Mutational analysis of a nanobody modelled against an Impact N-terminal domain-containing protein

The target is an Impact N-terminal domain-containing protein from Rhodobacterales, and the sequence used may represent one domain of it.

Target sequence: MRQLTGIVSDRGSKYAVSGGPAASREEVDAFLKDLKRDKKFAKATHNTWAVLLPDGTPLKGDDGEAGAGMVIVRMLERAELTGQLIVVTRWYGGKHLGGDRFRHVQTCVSEWLDSFAD

The binder is a nanobody (VHH) of 124 residues.

Starting sequence: QVQLQESGGGLVQAGGSLKLSCTASGLTFNIVVMGWFRQIARKKREFVASIGRWTGRTNYLDSVKGRFIISRDDAKNTLYLQMNSLKPEDTAVYYCAAKGFGGKRTSFSTPDYWGQGTQVTVSS

The two are predicted to dock like this:
């Protein structure tokens, strides 16, 4: 599991992104369980996630951030990246972000994808 | 496997401009960073510029900042280098380079893929 923390801080909301190999729903569930062993992530407002399985089938979960899983799916499809689960974690800061919440998801995924290089 | 092909090199007078292109083909979905290196005669290849595929974050060699502009067209799998205010010191073979997903994570100083190079010659 590779994590980037402190990616975005906006109006009290804070974001992190985690990712790693997962090629089946069982591996997704195991990854999410492992992530949530850390209380900070277990108590996060949203752990939004997506993966493209090796056959291209998308799996996603909004975890209460409606529409955010599909944002991740679209970015994985554009990257043609299969077998990598991405989880965008949000800790709610007391103010609504409106449409910016999806932009921050995109920022987290973009930073994670580019983080294989300097 | 990725193949990189440069074009746009040539002879130009000092103060002039050139735009280099690099088209990527093959398993290009694995690329996460692209950039340019150059080799001045009898010297080691040196980094010139890079761009992150997803963030669009750019980095430049100090001596080219403000004169060179790197950009990328994702739809065409093409990398560009706009070179302005060219100096005789910019004379080199320019190489397109890329770093792939799934390799050991290191700096862009060790790219995974290289083009064959295109000559840029700046006369005084």
């Amino acid at each position: 599991m590779r994590q980037l923390t402190g990616i975005v801080s906006d109006r009290g909301s804070k974001y992190a992104v985690s990712g790693g190999p997962a090629a089946s729903r069982e591996e997704v569930d195991a990854f999410l369980k492992d992530l949530k062993r850390d209380k900070k992530f277990a108590k996060a407002t949203h752990n939004t996630w997506a993966v493209l399985l090796p056959d291209g089938t998308p799996l996603k979960g909004d975890d209460g951030e409606a529409g955010a899983g599909m944002v991740i799916v679209r970015m994985l499809e554009r990257a043609e990246l299969t077998g990598q689960l991405i989880v965008v974690t949000r800790w709610y800061g007391g103010k609504h972000l409106g449409g910016d919440r999806f932009r921050h998801v995109q920022t987290c995924v973009s930073e994670w994808l580019d983080s294989f290089a300097d | 496997q990725v193949q990189l092909q440069e074009s746009g090199g040539g002879l130009v007078q000092a103060g002039g401009s050139l735009k280099l292109s690099c088209t990527a083909s093959g398993l290009t979905f694995n690329i996460v960073v692209m950039g340019w290196f150059r080799q001045i005669a009898r010297k080691k290849r040196e980094f010139v510029a890079s761009i992150g595929r997803w963030t669009g974050r750019t980095n430049y060699l100090d001596s080219v900042k403000g004169r060179f502009i790197i950009s990328r067209d994702d739809a065409k799998n093409t990398l560009y280098l706009q070179m302005n205010s060219l100096k005789p010191e910019d004379t080199a073979v320019y190489y397109c380079a890329a770093k792939g997903f799934g390799g050991k994570r290191t700096s862009f100083s060790t790219p995974d893929y290289w083009g064959q190079g295109t000559q840029v010659t700046v006369s005084s």

The site considered here comprises helical target residues M75, R78 and A79, the adjoining loop residues E80 and L81, the C-terminal helix from S110 to A117, the terminal D118, and R2 on a strand. Numbering is sequential along each chain and follows no antibody scheme. All structures and binding effects described here, however plausible, are computed and not measured. The starting design has no reliably modelled position on the target, and each mutant is made from the best design so far.

(1) Variant R57S, in CDR2, shows a predicted loss in affinity. The mutation exchanges a long, positively charged side chain for a small hydroxyl-bearing one. Neither version of the binder docks reliably, so no contact can account for the difference, and the starting design is retained.

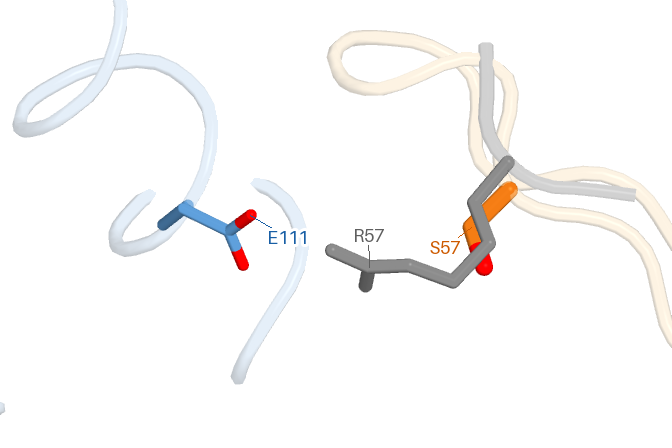
Close-up of R57S beside target E111, with the old side chain in gray, the new one in orange and target residues in blue. Each close-up shows one of several predicted models, with close polar atoms joined by dashes; the text follows the consensus of the predictions, so the two can differ.

(2) Relative to the starting design, T55I is expected to bind worse. Isoleucine keeps the branched shape of this CDR2 threonine but has no hydroxyl. The binder's placement again stays uncertain, which leaves the loss without a structural explanation, and the mutation is dropped.

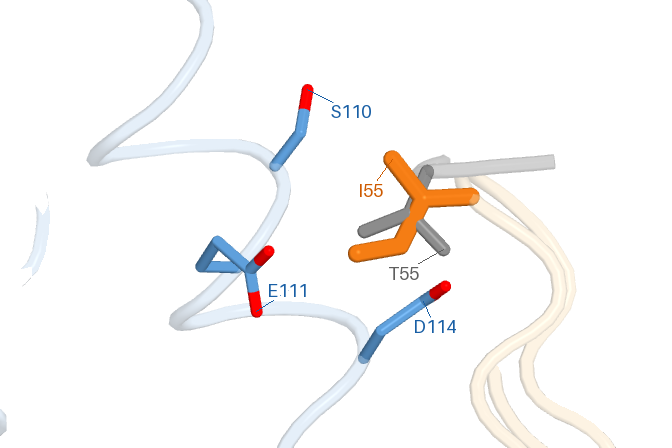
Close-up of T55I with target S110, E111 and D114.

(3) Once G52K is made in CDR2, the binder is predicted to grip the target far more tightly. With glycine there is no dependable model of the complex; with lysine there is, and the new side chain lies against target D114 and hydrogen-bonds to the backbone of A117. A long, positively charged residue plausibly suits this acidic helix end, where backbone carbonyls are also available. G52K is carried forward.

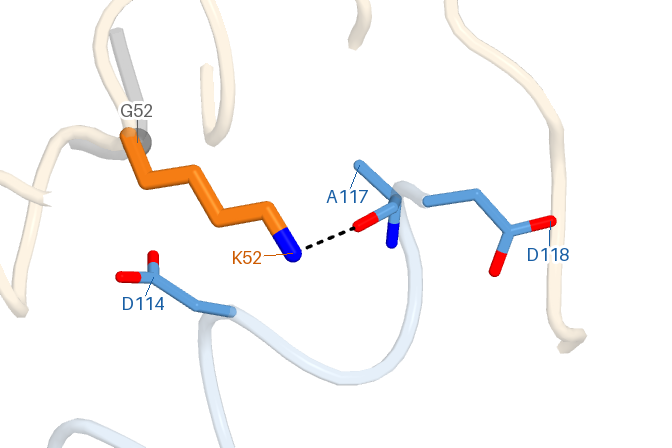
Close-up of G52K with target D114, A117 and D118.

(4) Variant V33G, in CDR1, gives essentially no change in predicted affinity. Valine rests on target A117, which glycine only grazes. Elsewhere, binder V32 gains contact with target F116 while binder T55 loses its packing against D114. These changes may offset one another, and valine is kept.

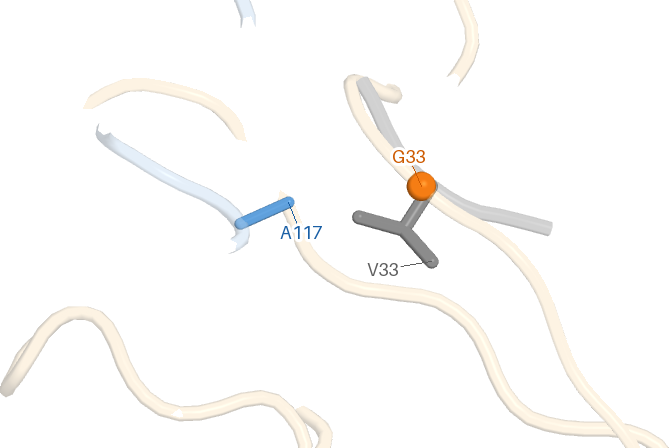
Close-up of V33G with target A117.

(5) Compared with the best design so far, F29G is predicted to bind better. The CDR1 phenylalanine lies against target E80, whereas glycine makes only glancing contact with R78, A79 and E80. No new interaction explains the gain, although an aromatic ring may be a poor neighbour for a carboxylate, and glycine may let the loop settle more easily. F29G joins G52K.

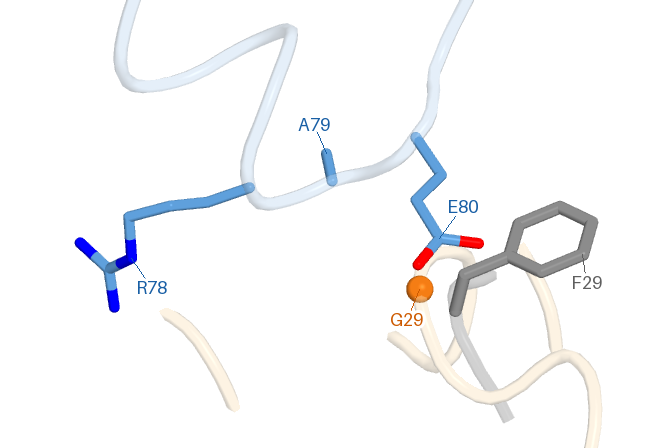
Close-up of F29G with target R78, A79 and E80.

(6) With T55G, the modelled grip on the target becomes far looser. Threonine sits against target S110, E111 and D114 and hydrogen-bonds to D114 through both backbone and side chain; glycine keeps no stable contact, and the binder shifts. Binder K52 trades its contacts with D114 and A117 for hydrogen bonds to the backbone of D114 and F116, binder W54 leaves target R78, and binder V32 reaches target F116. A side chain at position 55 therefore seems to help seat CDR2 on the helix, and threonine stays.

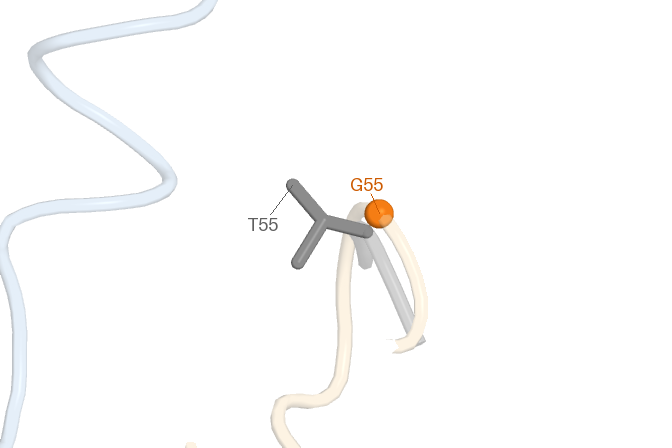
Close-up of T55G, with the old binder laid onto the new pose and no target residue near enough to be drawn.

(7) Variant T106M, in CDR3, leaves the computed affinity about the same. Threonine forms backbone-to-backbone hydrogen bonds with target F116 and D118. Methionine keeps the bond to D118 and lays its side chain against F116 and A117. The added nonpolar contact may just compensate for the lost bond, and the mutation is not adopted.

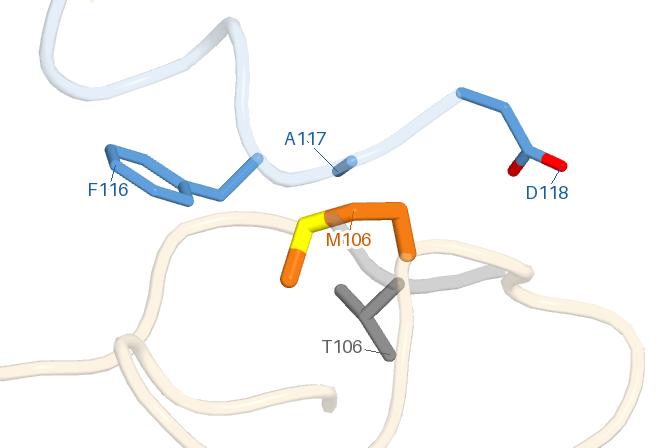
Close-up of T106M with target F116, A117 and D118.

(8) Relative to the best design so far, R105I is expected to bind about equally well. This CDR3 arginine forms a salt bridge with target D118 but also lies near the like charge of target R2. Isoleucine removes both interactions and rests against R2, so attraction and repulsion may be given up in similar measure. Arginine is retained.

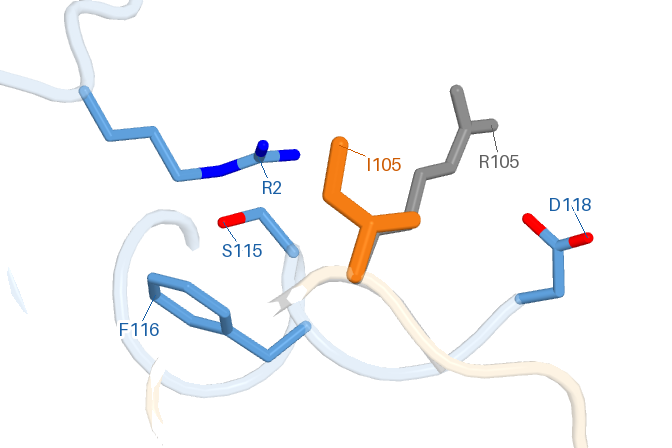
Close-up of R105I with target R2, S115, F116 and D118.

(9) Once V32E is made in CDR1, the binder is predicted to hold the target more loosely. Valine lightly brushes target L113, D114 and A117, while glutamate brings a negative charge close to D114. Binder F101 also loses contact with target Q84. Repulsion between the carboxylates is the likely cause, and the mutant is set aside.

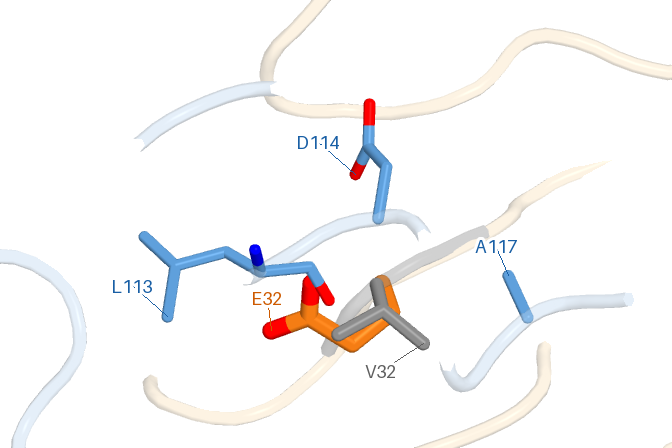
Close-up of V32E with target L113, D114 and A117.

(10) Variant W54Y, in CDR2, brings a loss in computed affinity. Tryptophan spans both helices, touching target R78 and A79 on one and S110, L113 and D114 on the other. Tyrosine preserves the latter contacts and the backbone hydrogen bond to D114 but no longer engages R78 and A79. The larger ring system appears necessary to bridge the helices, and it is kept.

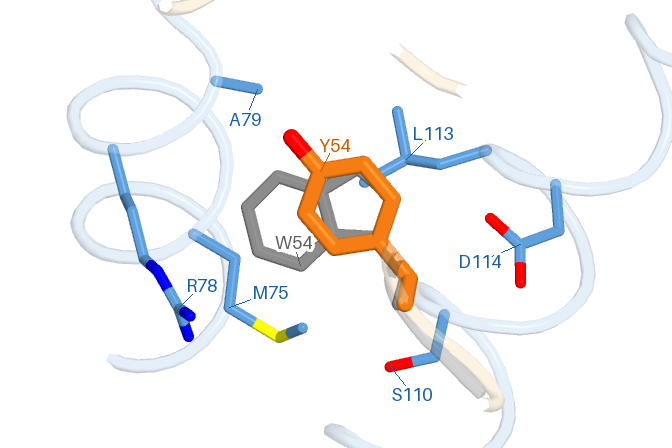
Close-up of W54Y with target M75, R78, A79, S110, L113 and D114.

(11) Against the best design so far, R105P is predicted to bind much the same. Proline gives up the salt bridge to target D118, escapes the repulsion from R2, and nestles against R2 and F116. As with isoleucine, a compact uncharged residue seems an even exchange for arginine, and the design is left unchanged.

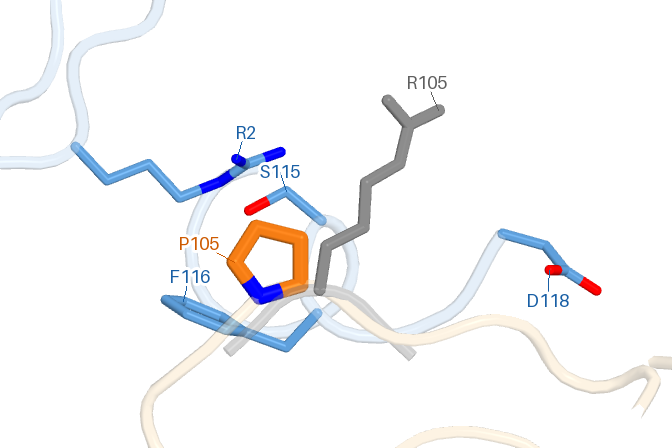
Close-up of R105P with target R2, S115, F116 and D118.

(12) With F101S in CDR3, the binder is expected to grip the target about as tightly as before. Phenylalanine contacts target L81, Q84, W112 and F116, whereas serine merely skims F116, and binder V33 also loses its contact with target A117. The contacts do not explain why so much packing can be shed without penalty. Phenylalanine remains.

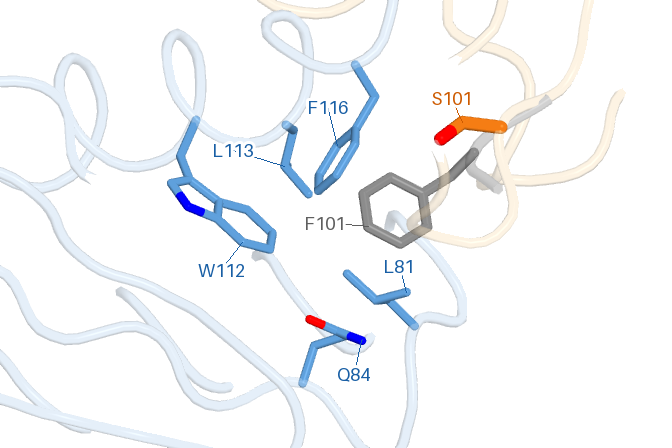
Close-up of F101S with target L81, Q84, W112, L113 and F116.

(13) Variant R53D, in CDR2, shows a large loss in predicted affinity. Arginine has only slight contact with target R78 and D114, yet with aspartate the complex can no longer be modelled with confidence. The reversed charge may be repelled by D114 or may disturb the loop that carries binder K52, W54 and T55; without a reliable structure these possibilities cannot be separated. The mutation is discarded.

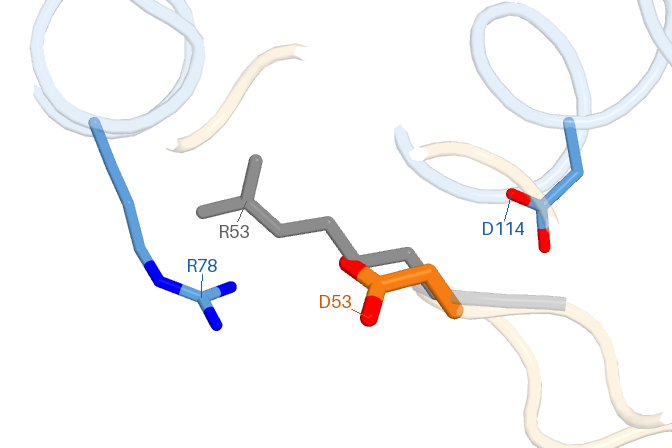
Close-up of R53D with target R78 and D114.

(14) Relative to the best design so far, the reversion K52G is predicted to bind far worse. The lysine's packing against target D114 and its hydrogen bond to the A117 backbone give way to a faint contact with D114. Binder T106 gains a hydrogen bond to the backbone of target F116, and binder F101 loses target Q84. The result supports lysine as an anchor even with F29G present, and it stays.

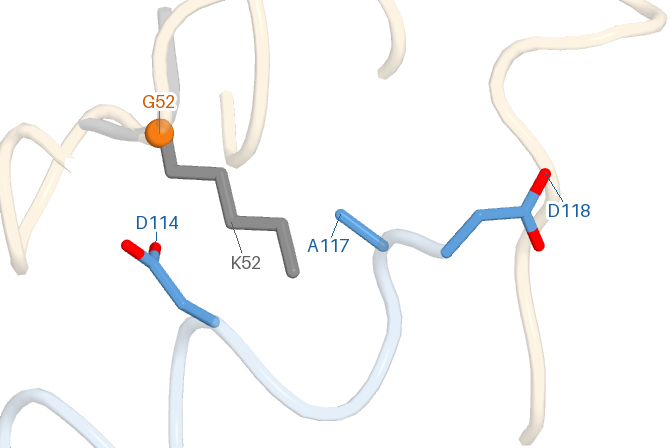
Close-up of K52G with target D114, A117 and D118.

(15) Once N30G is made in CDR1, the modelled grip is about as tight as before. Asparagine only grazes target A79, and glycine similarly grazes A79 and E80, while binder R53 gains a hydrogen bond to the backbone of target R78. The asparagine side chain seems to contribute little in this design, but its removal offers no advantage and is not carried forward.

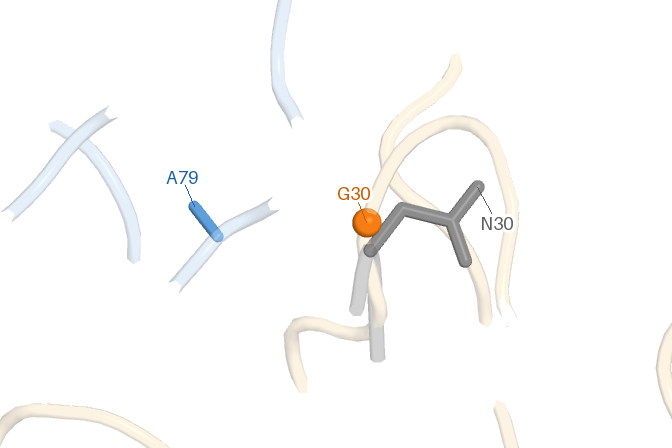
Close-up of N30G with target A79.

(16) Variant R105M gives a predicted loss in affinity. Methionine leaves target R2 and D118 and lies against A117. Binder K52 exchanges its hydrogen bond to the A117 backbone for a salt bridge with D118, and binder F101 loses target Q84 and W112. Since isoleucine and proline also lack the arginine's salt bridge without penalty, the cause more probably lies in methionine's different placement and the accompanying rearrangement. Arginine is kept.

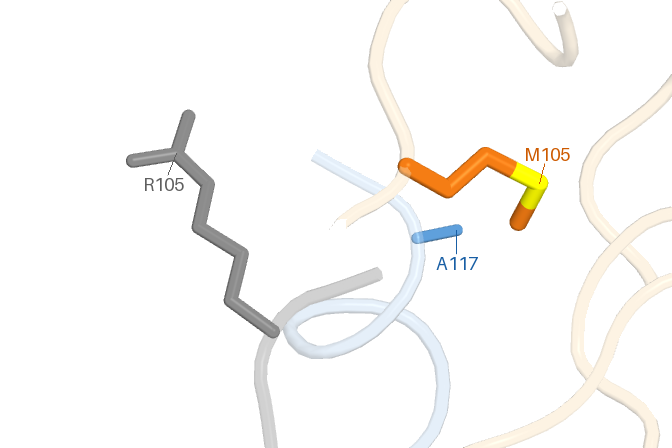
Close-up of R105M with target A117, the old binder being laid onto the new pose.

(17) Compared with the best design so far, T106G is expected to bind far better. Glycine retains the backbone-to-backbone hydrogen bond with target F116 but not that with D118. Binder V32 now meets target F116, binder K99 meets A117, and binder K52 forms a salt bridge with D118 in place of its hydrogen bond to A117; binder F101 loses target Q84. The gain thus appears indirect: glycine's small size and flexibility, which neither threonine nor methionine offers, may let the surrounding loops close on the target's C-terminus. T106G is carried forward.

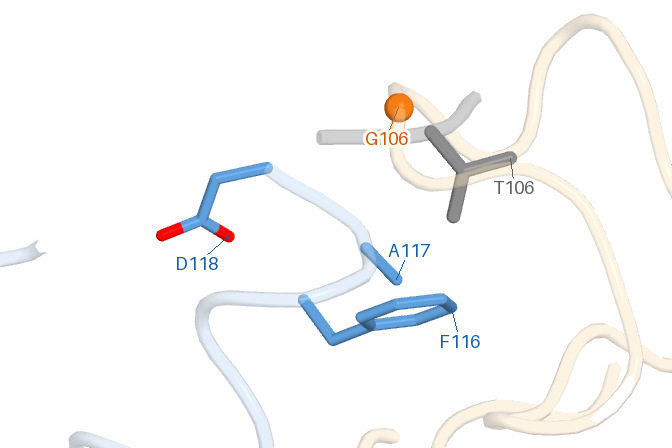
Close-up of T106G with target F116, A117 and D118.

(18) With T55I, now made alongside F29G/G52K/T106G, the binder is predicted to grip the target about as tightly as the best design so far. Isoleucine still rests on target S110 and E111 and keeps the backbone hydrogen bond to D114, but loses the side-chain bond and packing there. Set against T55G, this suggests that bulk matters more than the hydroxyl once the binder is seated. The same mutation was unfavorable in the starting design, so its effect depends on context. Threonine is retained.

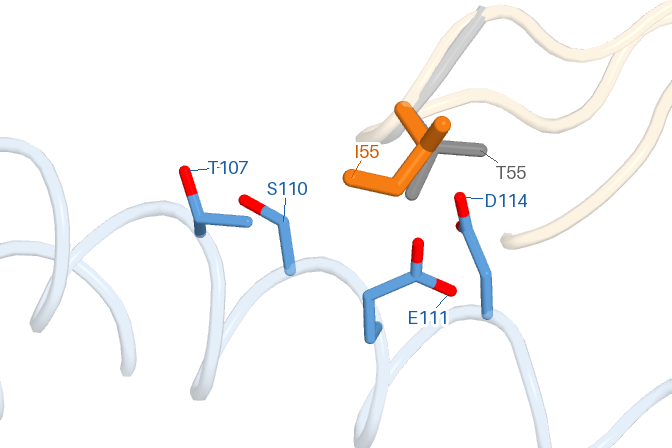
Close-up of T55I with target T107, S110, E111 and D114.

The best design overall is F29G/G52K/T106G, which has a confidently modelled interface and is predicted to bind far better than the starting design.

Final sequence: QVQLQESGGGLVQAGGSLKLSCTASGLTGNIVVMGWFRQIARKKREFVASIKRWTGRTNYLDSVKGRFIISRDDAKNTLYLQMNSLKPEDTAVYYCAAKGFGGKRGSFSTPDYWGQGTQVTVSS

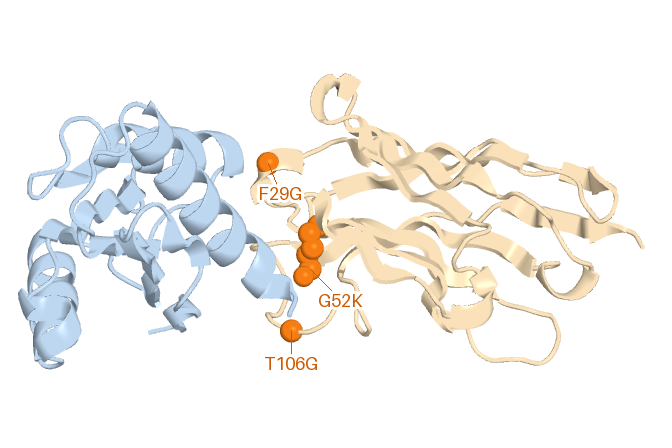
The whole final complex, with the target in pale blue, the binder in pale orange and the side chains that differ from the start as orange spheres.

The predictions favor a binder whose CDR2 holds the target's acidic C-terminal helix. Lysine at binder position 52 reaches target D114, A117 and D118. Tryptophan at 54 bridges the helices, from target M75, R78 and A79 to S110, L113 and D114. Position 55 needs a side chain against target S110 and E111, with threonine preferred and isoleucine tolerated in the improved design, and the backbones of both 54 and 55 hydrogen-bond to D114. Salt bridges from binder R57 to target E111 and from framework D74 to target R78 flank this core, although neither is tested in a confidently docked design.

On either side, the predictions favor glycine. At binder position 29 it allows a backbone hydrogen bond to target E80, and at 106 it pairs with the backbone of target F116 while binder S107 pairs with that of D118. Positions 30, 33 and 101 tolerate smaller residues, and 105 accepts arginine, isoleucine or proline. The changes to avoid are acidic residues at 32 or 53 near target D114, glycine at 52 or 55, the smaller tyrosine ring at 54, methionine at 105 and, on weaker structural evidence, serine at 57.